# Reshaping a nanobody's interface with a methyltransferase domain

The target is a methyltransferase type 11 domain-containing protein from the TACK group of archaea, and the binder is a 112-residue nanobody.

Target sequence: MCNIAVIEFFHHYAEVDEFKDKVVLEIGSKYVNGSVRPFIEKFLKPKLYIGIDLEPGLYVDIVTTAEAATNIFGVNRFDVVISTEVIEHVYDWQRVINAIKEVLKPGGYIYI

Starting nanobody: EVQLVESGGGLVQAGGSLRLSCVASGINVEDARMAWYRQPPGNERDWVATIIQDLTYYADSVKGRFTVSRDNAKNTLYLQMNSLEPEDTATYYCWDRRHAIWGQGTLVTVSS

The two are predicted to dock like this:
Amino acid sequence: MCNIAVIEFFHHYAEVDEFKDKVVLEIGSKYVNGSVRPFIEKFLKPKLYIGIDLEPGLYVDIVTTAEAATNIFGVNRFDVVISTEVIEHVYDWQRVINAIKEVLKPGGYIYI
Amino acid sequence: EVQLVESGGGLVQAGGSLRLSCVASGINVEDARMAWYRQPPGNERDWVATIIQDLTYYADSVKGRFTVSRDNAKNTLYLQMNSLEPEDTATYYCWDRRHAIWGQGTLVTVSS
Repeated sequence: MCNIAVIEFFHHYAEVDEFKDKVVLEIGSKYVNGSVRPFIEKFLKPKLYIGIDLEPGLYVDIVTTAEAATNIFGVNRFDVVISTEVIEHVYDWQRVINAIKEVLKPGGYIYI
Repeated sequence: EVQLVESGGGLVQAGGSLRLSCVASGINVEDARMAWYRQPPGNERDWVATIIQDLTYYADSVKGRFTVSRDNAKNTLYLQMNSLEPEDTATYYCWDRRHAIWGQGTLVTVSS
């Protein structure tokens, strides 16, 4: 779930070279009260942006769990992972963190 | 107005093949982020496959057996289903992310 404080964080602190031409995964991407995705896609210009969540919606490309990400995408696929839903929706945090580490390229970034 | 119409469902024996079609109007499938979902009898709607640009992603249960493709001239999305199993029995739905629009569904029944 994304709130205004997360959006303001990206407006103030995200740099173009962290996202430009990068492959980005957003976990918990369903639009509820706001989304960082329009800002990132419009102004930071990633090569590819994929959103996943547990329910279909405007910013959800794939309805799946975070734990399934490695099987869907493979290992070492993303330069940046944004996770706005991990704490709120996941009882078994270790499985989610392991999946994030697996899909993330070496030297990649995580925004939590 | 955006409309998606699925067809190609039917009764097929296990091990068989079937191709589903999703004819789109009001959108251009070439530019769309689209997906296939399925709803087994008495169960929730499950994600099957997504196509984004030239990239395709598949649920683990169908990987290697199902293929998503487009025919831009016919404005149609396809789901080629091979090596069908009884567990693939479901109503299959086409989905367009941008407009959050479902088709009406087409029933696939796989018999033993």

Every structure and binding outcome here is a computed prediction, with no experiment behind it. Residues are numbered sequentially along each chain, not by an antibody scheme.

The starting nanobody sits on the target's Pro56–Val63 loop and the neighboring strand and helices. Its framework Trp47 and CDR2 Tyr57 cover a hydrophobic patch around target Ile62 and Ile72. Its Arg33 in CDR1 and Arg97 in CDR3 both form salt bridges with target Asp61, and both lie near the target's positive Arg37.

Each variant is built on the incumbent, the best design so far, and compared with it.

## CDR3 and the target loop

We begin with Arg98Leu and Ala100Val in the binder. Arg98 only grazes target Leu58, and Ala100 has no steady partner. The predicted change in binding: essentially none. Val100 reaches target Gly57 and Leu58, but binder Arg97 loses a backbone hydrogen bond, so gains and losses may cancel.

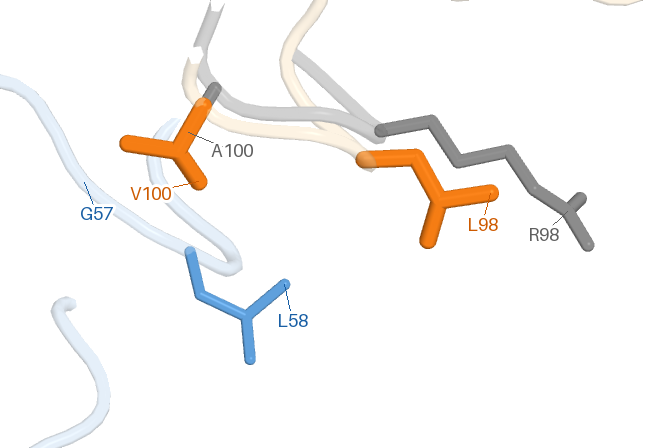
Arg98Leu and Ala100Val beside target Gly57 and Leu58, with old side chains gray, new ones orange and target residues blue. Only one of the repeated predictions is pictured each time, with dashes for its possible hydrogen bonds; the text counts only contacts that most of the models share.

Arg97Asp reverses the charge of a residue that pairs with target Asp61, hydrogen-bonds to the Leu58 backbone and packs against Val60. Against the target, this form is predicted to perform better, and it becomes the incumbent. Asp97 bonds to the target's Tyr59 backbone, while binder Arg33 and Arg98 gain salt bridges to target Glu41. Those bridges, and losing one positive charge near Arg37, probably outweigh placing an acid beside Asp61.

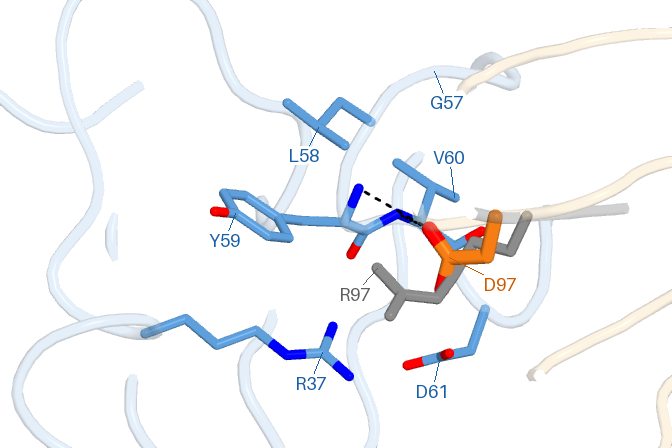
Arg97Asp with target Arg37 and the Gly57–Asp61 stretch.

## CDR2 and the hydrophobic surface

Ile52Val and Tyr57His arrive together. Binder Ile52 rests on target Ile50 and Asp61, while Tyr57 spans Ile50, Ile62, Ile72 and Phe73. Honestly, the prediction looks like a big step backward. No reliable binding pose emerges. Both changes shrink side chains over a greasy surface, and either could be responsible.

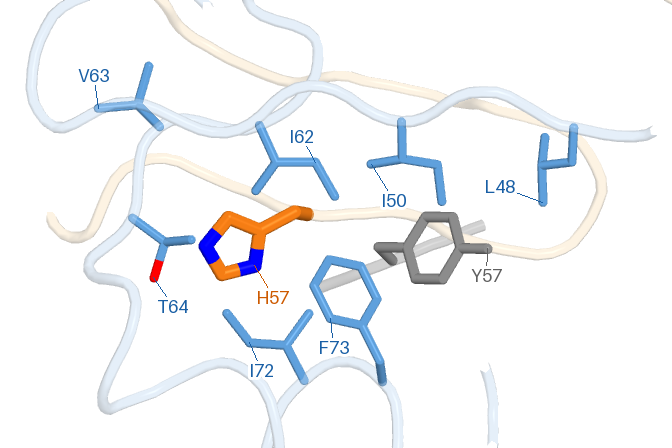
Tyr57His with target Ile50, Ile62, Ile72 and Phe73.

The next variant combines Leu55Met and Ala100Pro, at binder residues that touch target Leu48 and Leu58 respectively. Its modelled binding is about the same as the incumbent's. Met55 keeps the Leu48 contact, while Pro100 only brushes Leu58. CDR3 trades a hydrogen bond for extra packing, apparently an even exchange.

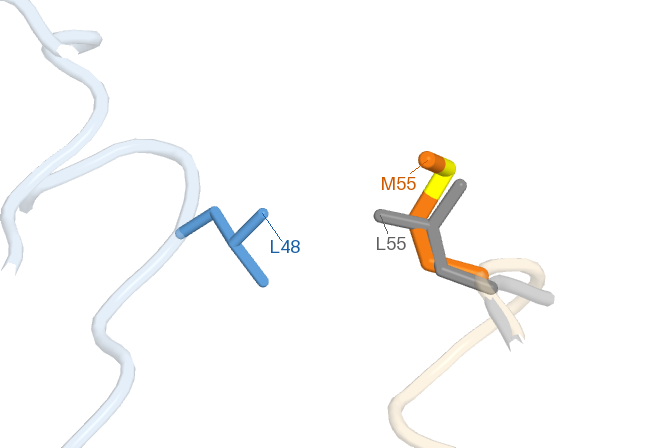
Leu55Met next to target Leu48.

Tyr57Thr replaces the binder's ring over target Ile50, Ile62, Ile72 and Phe73 with a short, branched side chain. The computed effect on binding: a large decrease. The nanobody has no dependable pose, plausibly because threonine is too small and polar to cover that patch.

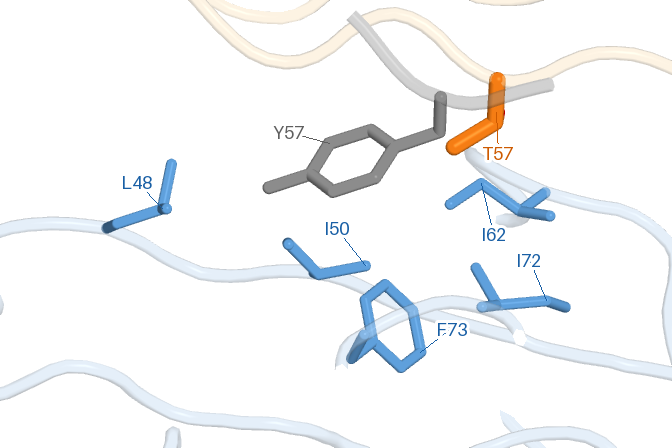
Tyr57Thr facing target Ile50, Ile62, Ile72 and Phe73.

Ile52Asn puts an amide where the binder packs against target Ile50 and Asp61. This form is predicted to perform far worse than the incumbent, and its placement becomes uncertain. Asparagine is close to isoleucine in size, so the likely cost is burying a polar group against Ile50.

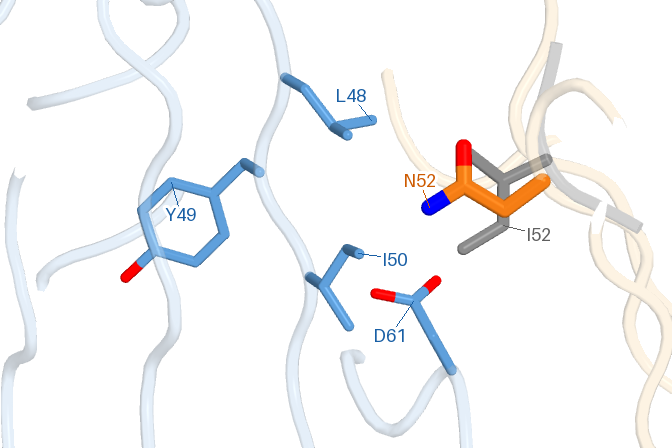
Ile52Asn near target Ile50 and Asp61.

Leu55Val shortens the binder side chain that leans on target Leu48. In the model, this looks like a step backward. Val55 makes no lasting contact with the target, suggesting that one carbon less leaves it out of reach.

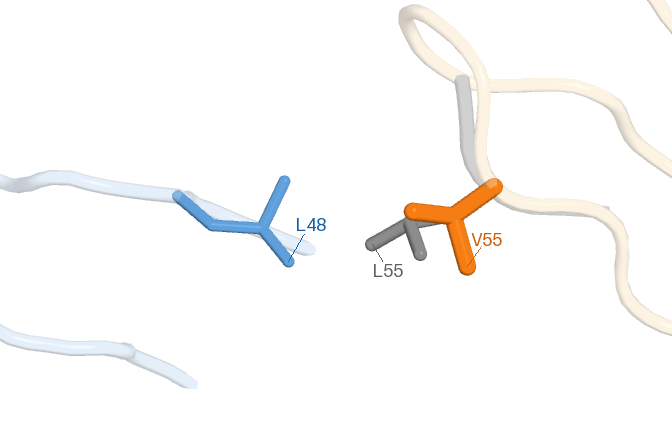
Leu55Val opposite target Leu48.

## The charged patch and the strand beside it

Arg33Phe comes paired with Leu55Met. Binder Arg33 bridges target Glu41 and Asp61 and hydrogen-bonds to the Tyr49 backbone, while Leu55 touches Leu48. The variant is a weaker predicted binder than the incumbent. Phe33 merely packs on Asp61, and Met55 still meets Leu48. Since Leu55Met appeared in an earlier tie, the lost arginine interactions are the likelier cause, though this pair cannot prove it.

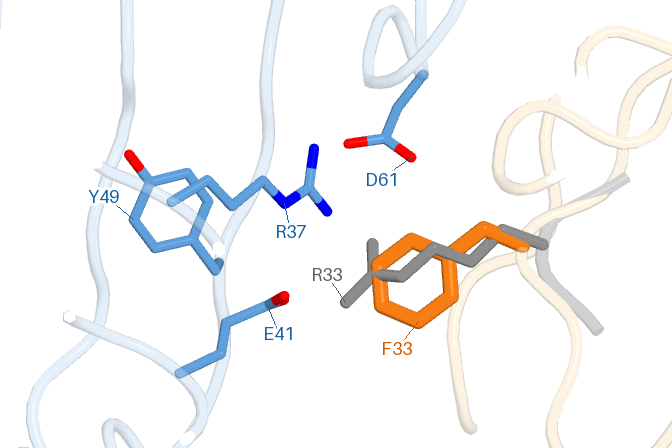
Arg33Phe among target Arg37, Glu41, Tyr49 and Asp61.

Leu55Tyr offers target Leu48 a ring in place of the binder's leucine. The expected change in binding: little or none. Tyr55 keeps the same partner. Position 55 seems to need enough length to reach Leu48, with no reward for extra bulk.

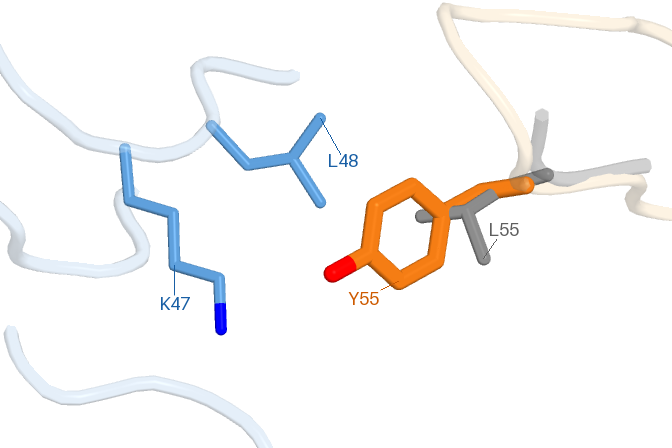
Leu55Tyr beside target Lys47 and Leu48.

## Along the target loop and strand

Asp97Asn and Ala100Val change CDR3 together. Asp97 bonds to the target's Tyr59 backbone and sits against Asp61, while Ala100 touches Leu58. This form is predicted to outperform the incumbent, and both changes carry forward. Asn97 hydrogen-bonds to the backbone of target Gly57 and Val60 and packs on Tyr59, and Val100 stays on Leu58. Relieving the repulsion with Asp61 is a plausible reason, but neither change is tested alone.

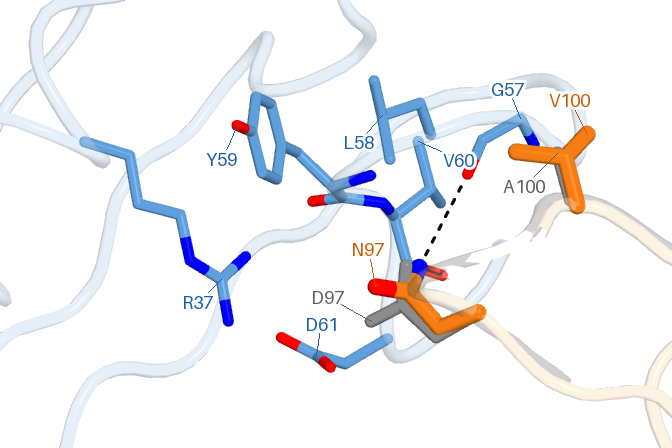
Asp97Asn and Ala100Val along target Gly57–Asp61, with Arg37.

Gln53Trp enlarges a CDR2 residue that barely reaches target Lys47 and Leu48. Honestly, the prediction looks like a wash. Trp53 does pack against Leu48, but a contact at the rim may bury too little to matter.

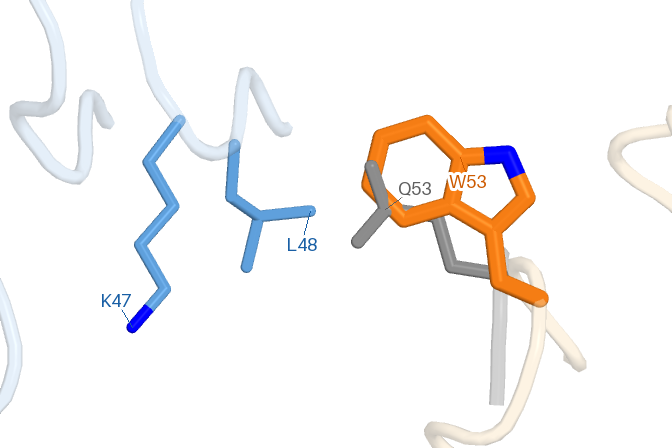
Gln53Trp next to target Lys47 and Leu48.

Tyr57Asp brings a charge to the binder position covering target Ile50, Ile62, Ile72 and Phe73. The variant is predicted to bind far more weakly than the incumbent, with no trustworthy pose. A carboxylate is costly to strip of water, and these side chains offer it no compensating partner.

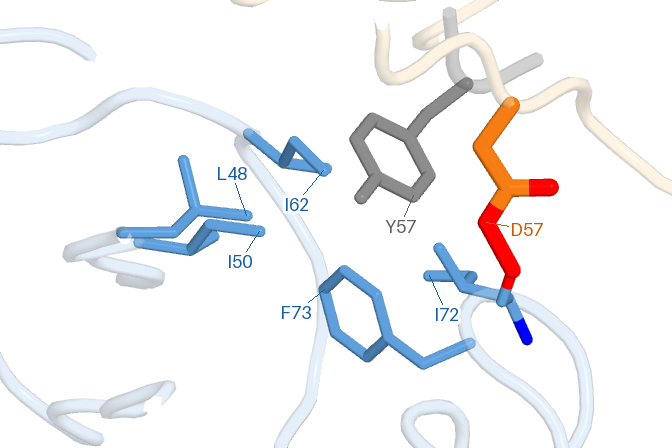
Tyr57Asp facing target Ile50, Ile62, Ile72 and Phe73.

Val100Leu lengthens the binder residue resting on target Leu58. The modelled effect on binding: nothing appreciable. Leu100 adds target Gly57, but binder Trp95 loses it, and Asn97 swaps a hydrogen bond to Val60 for one to Asp61. The contacts seem simply to be redistributed.

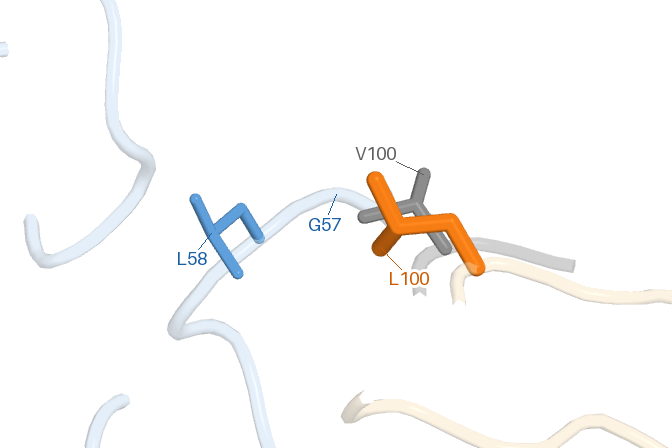
Val100Leu beside target Gly57 and Leu58.

Asn97Met removes the binder amide that bonds to the backbone of target Gly57 and Val60 and touches Tyr59. Against the target, this form is predicted to do better, and it takes over as incumbent. Met97 lies across target Leu58, Tyr59 and Val60. A flexible nonpolar chain apparently gains more from these hydrophobic residues than the amide did from hydrogen bonds, for which water also competes.

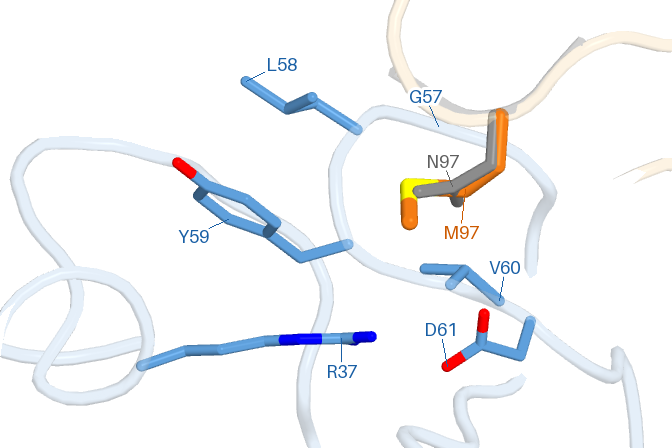
Asn97Met with target Arg37 and the Gly57–Asp61 stretch.

## Across the center of the interface

Thr50Ser and Tyr57Val trim two CDR2 residues. Thr50 bonds to the target's Asp61 backbone and touches Ile62, while Tyr57 covers Ile50, Ile62, Ile72 and Phe73. In the model, the pair looks like a setback. Ser50 keeps the hydrogen bond but loses Ile62, and Val57 reaches only Ile62 and Ile72. Thinner packing probably explains the decline. A pose does survive, perhaps because valine is nonpolar, though the surrounding binder also differs from earlier tests at 57.

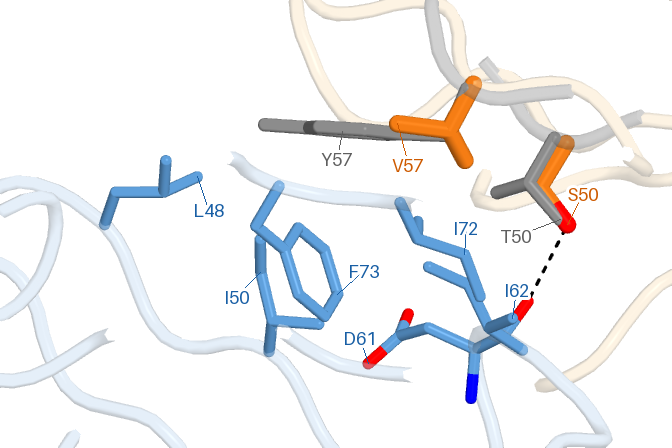
Thr50Ser and Tyr57Val with target Ile50, Asp61, Ile62, Ile72 and Phe73.

Met97Ser puts a small hydroxyl where the binder packs on target Leu58, Tyr59 and Val60. This variant is a weaker predicted binder than the incumbent. Ser97 only skims the loop, and binder Tyr37 loses target Pro56. Being uncharged is evidently not enough here, and the position probably needs to fill space too.

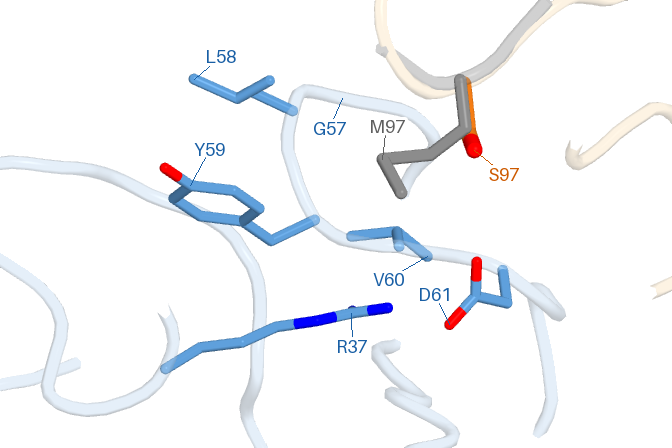
Met97Ser with target Arg37 and the Gly57–Asp61 stretch.

Arg33Leu swaps out the binder residue linking target Glu41, Asp61 and the Tyr49 backbone. The predicted change in binding: a steep decrease. No convincing pose remains. Leucine, like phenylalanine, can make none of those polar interactions, which suggests they outweigh arginine's proximity to target Arg37.

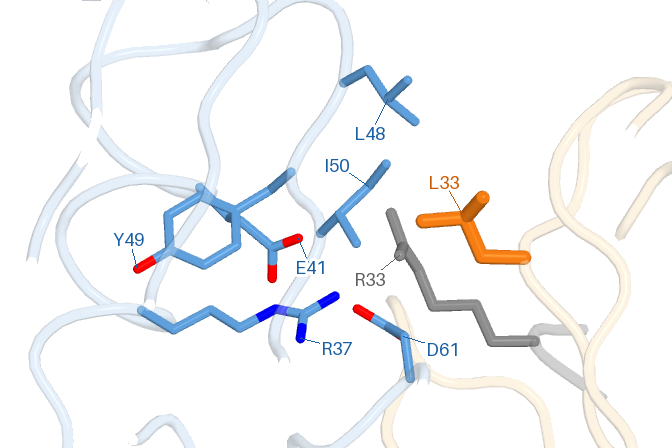
Arg33Leu among target Arg37, Glu41, Tyr49 and Asp61.

Tyr57His now comes alone, changing the binder's ring over target Ile50, Ile62, Ile72 and Phe73. This form is predicted to perform far worse than the incumbent, without a settled pose. Histidine is aromatic but smaller and more polar, and likely covers the patch poorly. It could account for the earlier result with Ile52Val, whose own effect remains unknown.

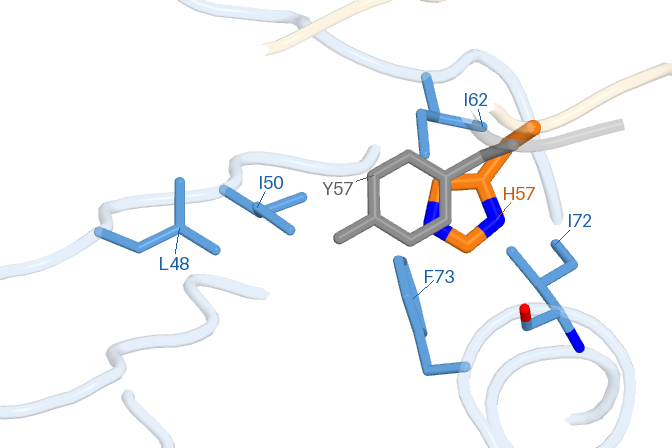
Tyr57His facing target Ile50, Ile62, Ile72 and Phe73.

## The whole interface

The best design overall carries Arg97Met and Ala100Val. It is predicted to bind far better than the starting nanobody, although its modelled interface is only moderately confident.

Final nanobody: EVQLVESGGGLVQAGGSLRLSCVASGINVEDARMAWYRQPPGNERDWVATIIQDLTYYADSVKGRFTVSRDNAKNTLYLQMNSLEPEDTATYYCWDMRHVIWGQGTLVTVSS

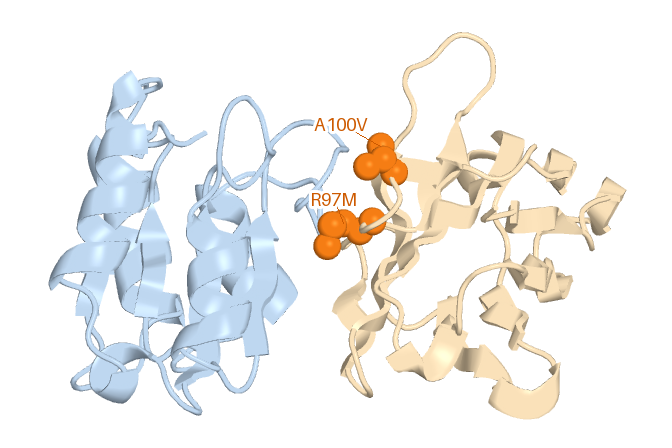
The final complex, with the target pale blue, the binder pale orange and the side chains that differ from the start as orange spheres.

The predictions favor a binder that covers the target's hydrophobic surfaces and answers its acids. Tyr57 supplies a broad ring for target Ile50, Ile62, Ile72 and Phe73, with nonpolar Ile52 alongside. Arg33 supplies a long, positive side chain for target Glu41 and Asp61. At binder position 97, uncharged, flexible methionine suits target Leu58, Tyr59 and Val60 best among the residues tried. Framework Tyr37, Trp47 and Trp102 add packing, though none is varied.

The edges look more forgiving. Binder position 55 needs enough reach for target Leu48, position 100 appears to accept several nonpolar residues, and extra bulk at 53 brings no predicted gain. The models argue against smaller or more polar residues at 57, an amide at 52, a hydrophobic replacement for Arg33, and either a charge or a very short side chain at 97.